Designing a minibinder against GEO07854p1

A lone tyrosine sits among the aliphatic and acidic side chains that dominate this site on GEO07854p1, a protein from the melanogaster subgroup of fruit flies.

Target sequence: MEDDEKMDIMRKAFQMFDTQKTGFIETLRLKTILNSMGQMFDDSELQALIDDNDPEDTGKVNFDGFCSIAAHFLEEEDAEAIQKELKEAFRLYDREGNGYITTSTLKEILAALDDKLSSSDLDGIIAEIDTDGSGTVDFDEFMEMMAGE

Starting minibinder, 94 residues: SEEAEELAHMDDLLEQVRAKIRALSKVGVDTKPFYRIFRKFERKAAEIKEEARRGDPDALRKIKYLVWRLNLLLFVATVRHAAAVAELRRLGFN

Predicted complex (target, then binder):
């Protein structure tokens, strides 16, 4: 997610929960707001971020403070977490530990998952992935195609 | 038309991915990473549908590319679900 797109998401979330347009959100509501954005976290981690962004303990944060707290949970964590899950999931198909799957194996898996993909569709997908014609897709390439922009 | 068929295919995949992520939650998998990516795909799907409605000549390519990305996410979620079920079975949960 690009920084400009992240800022837009955070601005929309802030405006949605700052219904009285005070320019502030109560820190007691931050857990609920972040959960509504799909974030799960340790309560003590959130409290540390609140303390950093509300050092006078006013019980509220402005947009900048909200963005600082929310950005912590939105960046890098997604890519790293999915890459980890992808590597764990791929152990079934990369039993030798080579760090890749063959395009032949990927075609078989996709065809089994989605019976609406024609052979032509699968070939097109593989051509988008395997730009160097190697017959393999490493896990970083797969992650970029799945979760990238 | 091909565009209409691929839009329906895209919508079907969105539902399949959503269902698989819910299934991951039921077997104790942390679904935050899956849900965040899925929400991004939902937003892209809504944008593509609006572009298609306006007659964007590039809409079909965008639909097919998102269908491809949805299939990759479905693959990862499906394999992760199978692994989680196997783990529960090893621990005596059926």

All structures and outcomes here come from computation, with no affinity measured. Each design alters the parent, meaning the best binder so far, and substitutions carry forward only when a design becomes the parent.

1. Problem: What does p.Arg69Ile do in the binder's third helix? Solution: The design is predicted to bind more weakly than the parent. A long, positive side chain becomes branched and nonpolar, but neither binder is placed reliably enough to show why that matters.

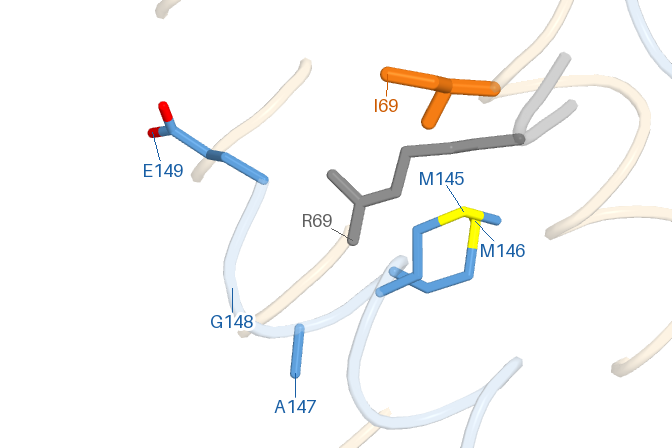
The p.Arg69Ile substitution, with the old side chain gray, the new one orange and target residues Met145 to Glu149 blue. Throughout, dashed lines are the polar contacts of just the one model drawn; the text counts only contacts that most of the models share.

2. Problem: How does p.Leu72Met, one turn along, compare? Solution: Predicted binding is about the same. Methionine keeps leucine's hydrophobic character with more flexibility, and the binder's placement remains uncertain.

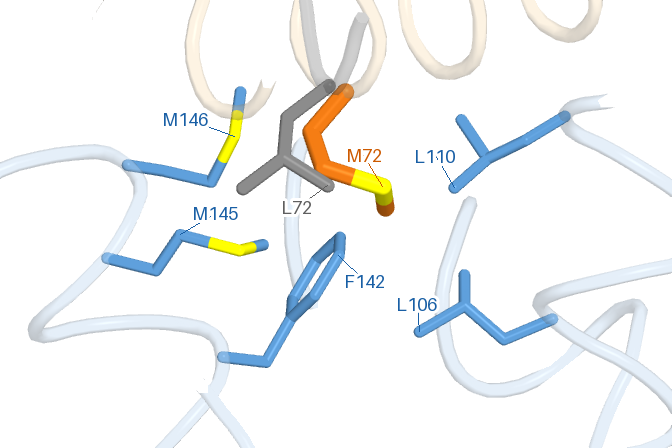
Binder p.Leu72Met with target Leu106, Leu110, Phe142, Met145 and Met146.

3. Problem: What follows from p.Arg80Tyr, later in helix 3? Solution: This design is expected to bind more weakly. An aromatic ring replaces a positive charge, though there are no trustworthy contacts to explain the decline.

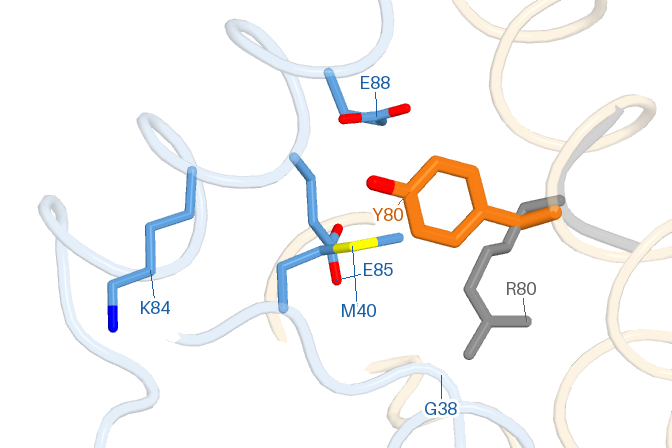
Binder p.Arg80Tyr with target Lys84, Glu85 and Glu88, the old binder overlaid on the new pose.

4. Problem: Does p.His9Glu in helix 1 matter? Solution: Yes, the binder is predicted to bind more weakly. Extra negative charge may suit an acidic target poorly, but without a dependable pose that is conjecture.

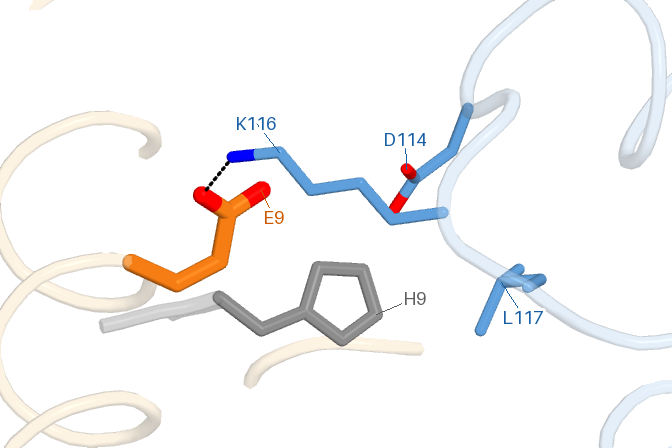
Binder p.His9Glu with target Asp114, Lys116 and Leu117.

5. Problem: How does p.Lys32Ile in helix 2 fare? Solution: Computed binding is essentially unchanged. Exchanging this charge for a hydrocarbon leaves the docking unresolved.

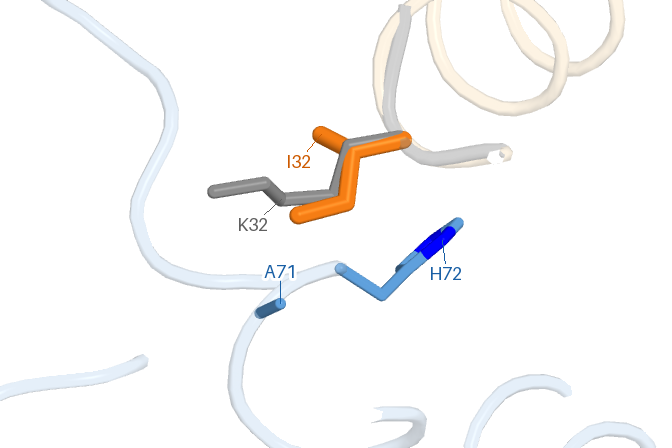
Binder p.Lys32Ile with target Ala71 and His72, the old binder overlaid on the new pose.

6. Problem: What happens with p.Arg69Gln in helix 3? Solution: The design is predicted to bind more weakly. Contacts remain uncertain, but since glutamine and isoleucine both fall short, arginine's charge or reach may matter.

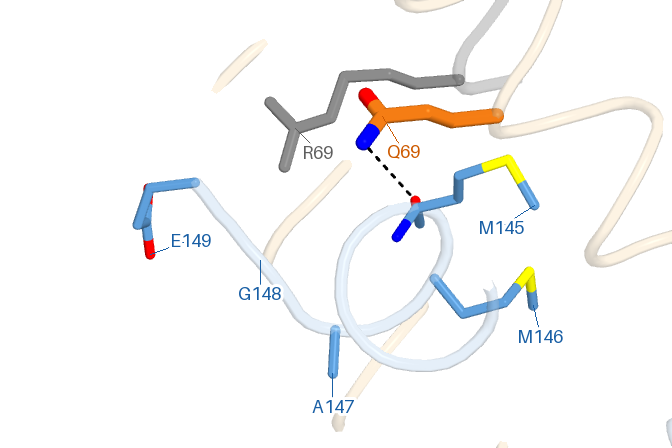
Binder p.Arg69Gln with target residues Met145 to Glu149.

7. Problem: What is the effect of p.Arg36Gln + p.Val76Ile, in helices 2 and 3? Solution: This design is predicted to bind more tightly and becomes the parent. A credible pose emerges, in which binder Gln36 rests against target Glu77 and Ile82 and hydrogen-bonds to the backbone of Asp78. Binder Ile76, one carbon larger than valine, meets target Ala89. Either substitution, or both, could be responsible.

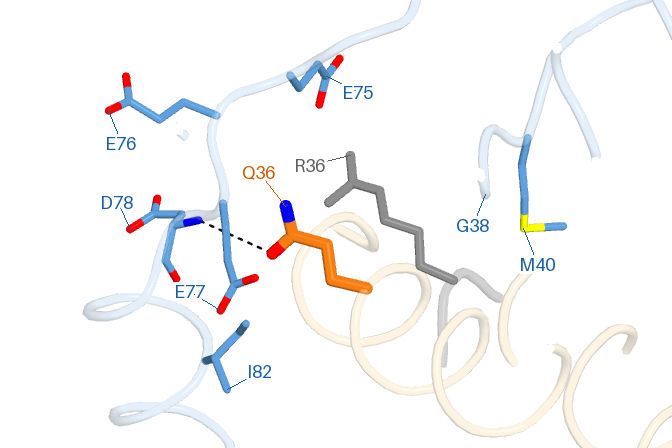
Binder p.Arg36Gln with target Glu77, Asp78 and Ile82.

8. Problem: How does helix 3 respond to p.Leu73Lys? Solution: The binder is predicted to bind much more weakly. Its Leu73 only grazes target Met146, yet with lysine the complex can no longer be modelled reliably. So small a contact hardly explains this; perhaps the charge disrupts the binder's own hydrophobic packing.

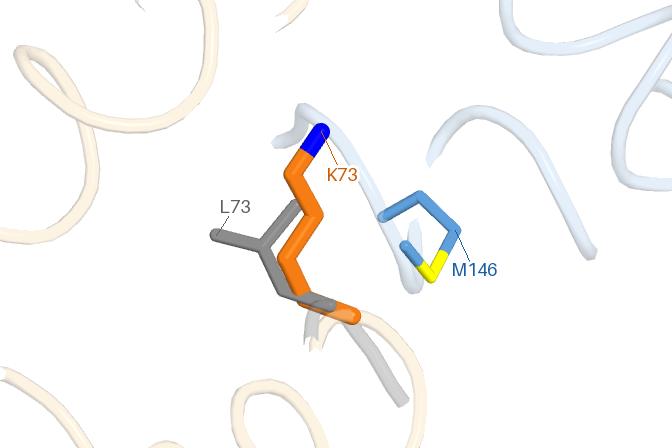
Binder p.Leu73Lys with target Met146.

9. Problem: What comes of p.Val79His in helix 3? Solution: Predicted to bind more tightly, this design takes over as parent. Both side chains lie against target Leu92, while binder Tyr65 gains a contact with target Ile129. The ring may cover the leucine better, although the contacts leave the cause open.

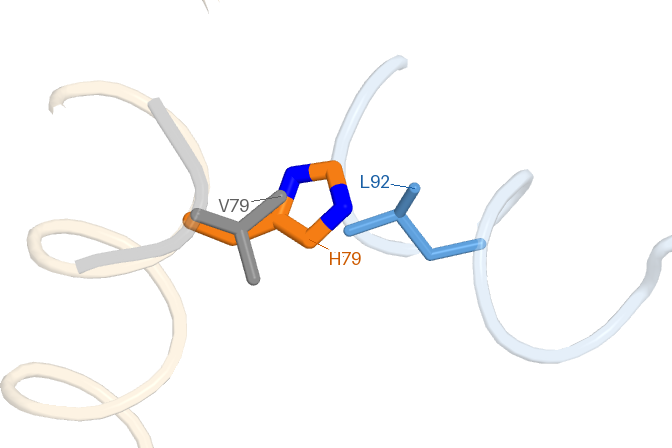
Binder p.Val79His with target Leu92.

10. Problem: Where does p.Leu13Tyr + p.Ile37Val, in helices 1 and 2, rank? Solution: It is expected to bind more weakly. Binder Tyr13 presses on target Asp114, which leucine only brushed, but the shorter Val37 loses target Leu86 while keeping Ile82. Binder His9 and His79 also lose their packing against target Asp114 and Leu92, respectively. New contacts, including a salt bridge from binder Lys44 to target Glu149, apparently do not compensate. Neither substitution can be blamed alone.

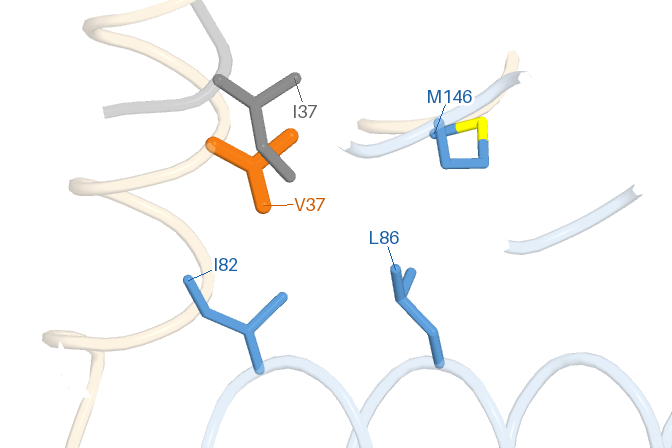
Binder p.Ile37Val with target Ile82, Leu86 and Met146.

11. Problem: What does p.Tyr65Phe change in helix 3? Solution: Predicted binding holds steady. Either ring contacts target Ile125 and Ile129, suggesting that the hydroxyl adds little at this hydrophobic patch.

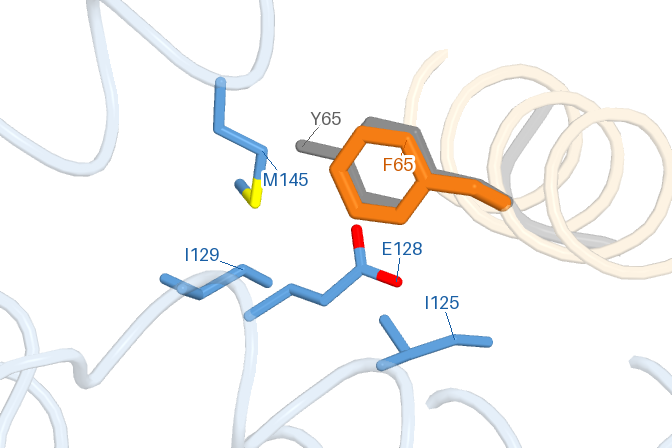
Binder p.Tyr65Phe with target Ile125, Glu128, Ile129 and Met145.

12. Problem: How does nearby p.Val67Leu compare? Solution: The design is predicted to bind about as tightly as the parent. Valine sits against target Leu117, whereas the larger leucine only skims it, so close packing here seems dispensable.

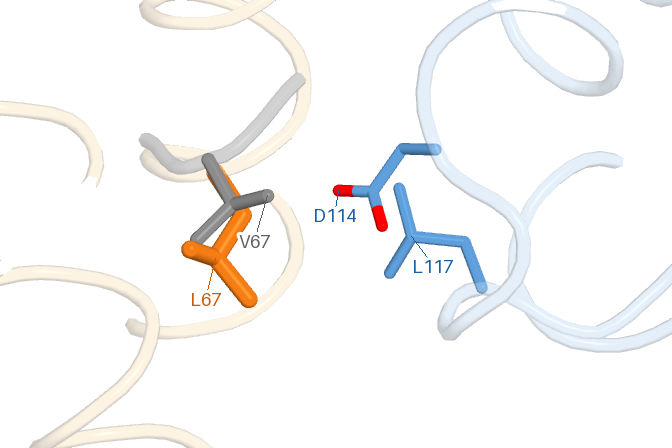
Binder p.Val67Leu with target Asp114 and Leu117.

13. Problem: What results from p.Arg69Glu in helix 3? Solution: The binder is predicted to bind more weakly. Its Arg69 donates hydrogen bonds to the backbone of target Met145 and Gly148; glutamate cannot, and scarcely reaches Met145 and Met146. Binder Lys40 picks up backbone bonds in that region, but binder Lys32 loses its salt bridge to target Glu75, and Gln36 its bond to target Asp78. A preference for a long, positive donor would fit all three replacements tried.

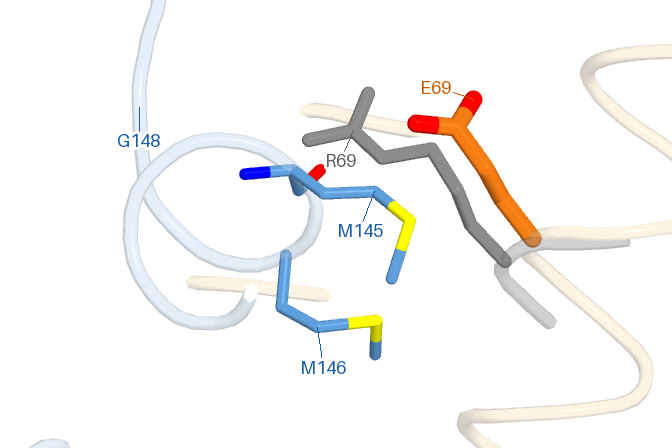
Binder p.Arg69Glu with target Met145, Met146 and Gly148.

14. Problem: What happens with p.Phe75Asp in helix 3? Solution: The design is predicted to bind much more tightly and becomes the parent. Phenylalanine leans on target Tyr93 and Leu113; aspartate keeps the leucine contact and hydrogen-bonds to the tyrosine. Binder Leu72 now reaches Tyr93 too, although binder Arg69 loses its bond to target Gly148. A compact acceptor probably suits the tyrosine's hydroxyl while leaving room beside its ring.

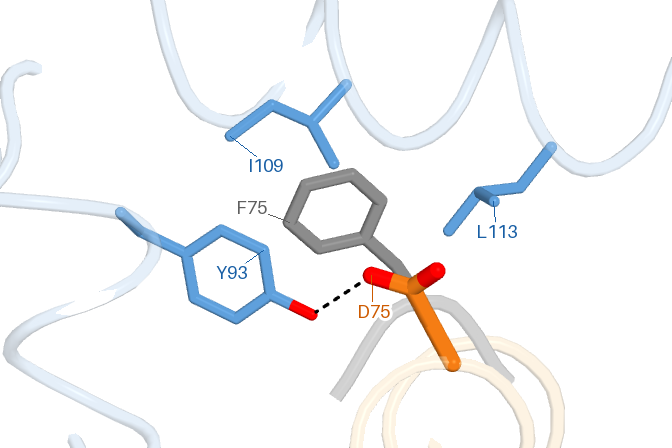
Binder p.Phe75Asp with target Tyr93, Ile109 and Leu113.

15. Problem: How does p.Arg22Glu + p.Trp68Ala, in helices 1 and 3, fare? Solution: Predicted binding stays level with the parent's. Binder position 22 has no persistent target contact in either form. Binder Trp68 touches target Leu106, Leu110, Leu117, Ile125, Ile129 and Met145, of which alanine keeps Leu110 and Ile125. Contacts from helix 2 also shift. The substitutions could each be neutral or could cancel.

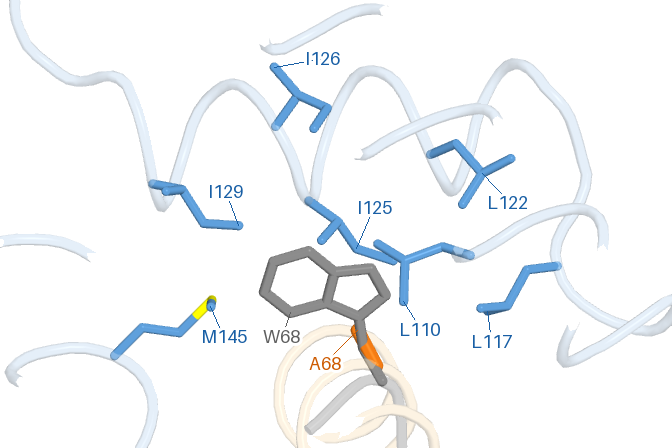
Binder p.Trp68Ala with target Leu110, Leu117, Ile125, Ile129 and Met145.

16. Problem: Does p.Leu72Ile in helix 3 matter? Solution: Computed binding hardly moves. Both isomers contact target Tyr93, Leu110 and Met146, with isoleucine trading Met145 for Phe142, and binder Arg69 loses its backbone bond to Met145. Together with the methionine design, this suggests that several hydrophobic shapes fit.

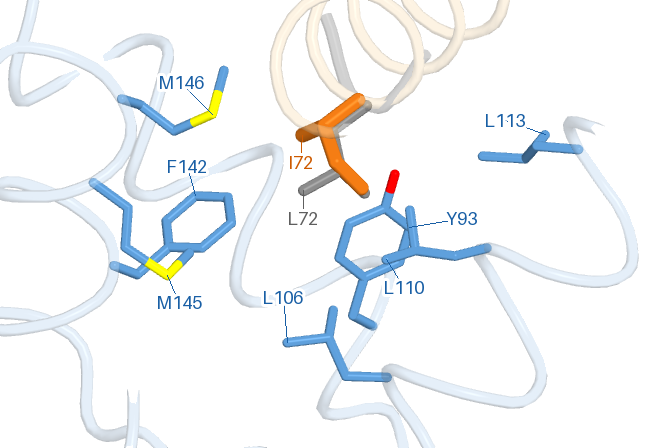
Binder p.Leu72Ile with target Tyr93, Leu110, Phe142, Met145 and Met146.

17. Problem: What does p.Trp68Ala do alone? Solution: This design is predicted to bind more tightly and replaces the parent. Alanine again keeps only target Leu110 and Ile125, while binder Tyr65, Asn71 and Leu72 gain contacts with target Glu128, Leu113 and Leu106, respectively. Removing the bulky ring may let helix 3 settle closer. By comparison, p.Arg22Glu appears to have offset this benefit in design 15, possibly by adding negative charge against an acidic target.

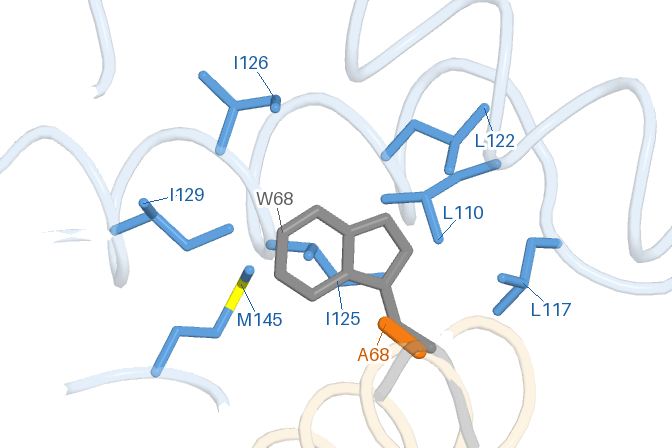
Binder p.Trp68Ala alone, with target Leu110, Leu117, Ile125, Ile129 and Met145.

Design 17 is the best overall and is predicted to bind much more tightly than the start. It carries p.Arg36Gln + p.Trp68Ala + p.Phe75Asp + p.Val76Ile + p.Val79His.

Final sequence: SEEAEELAHMDDLLEQVRAKIRALSKVGVDTKPFYQIFRKFERKAAEIKEEARRGDPDALRKIKYLVARLNLLLDIATHRHAAAVAELRRLGFN

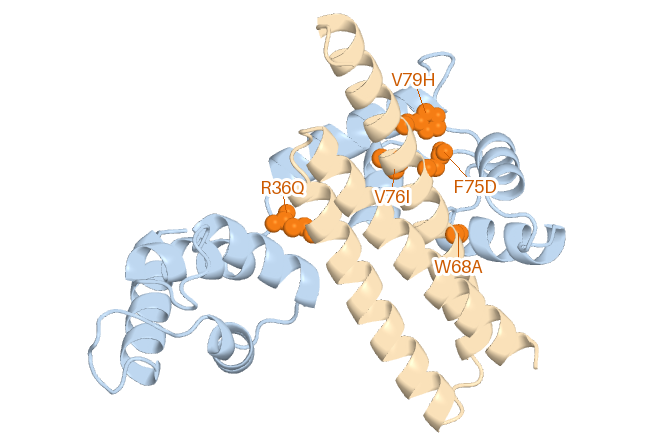
The final complex, with the target pale blue, the binder pale orange and side chains that differ from the start as orange spheres.

The predictions favor a binder whose third helix fits the target's hydrophobic surface without excess bulk. That means an aromatic ring at binder position 65, a small residue at 68 facing target Leu110 and Ile125, and a medium hydrophobic side chain at 72. Aspartate at 75, bonded to target Tyr93, gives the largest predicted gain. Binder Ile76 and His79 extend the interface over target Ala89 and Leu92, while Arg69 holds the backbone near the target's C terminus.

On helix 2, the favored design has Gln36 bonding to a target loop and Ile37 covering target Ile82 and Leu86. Around the edge, binder Lys32, Lys40, Arg61, Lys64 and Arg80 form modelled salt bridges with target carboxylates. The predictions argue against replacing binder Arg69, and against glutamate at 9, tryptophan at 68, lysine at 73, phenylalanine at 75 or tyrosine at 80.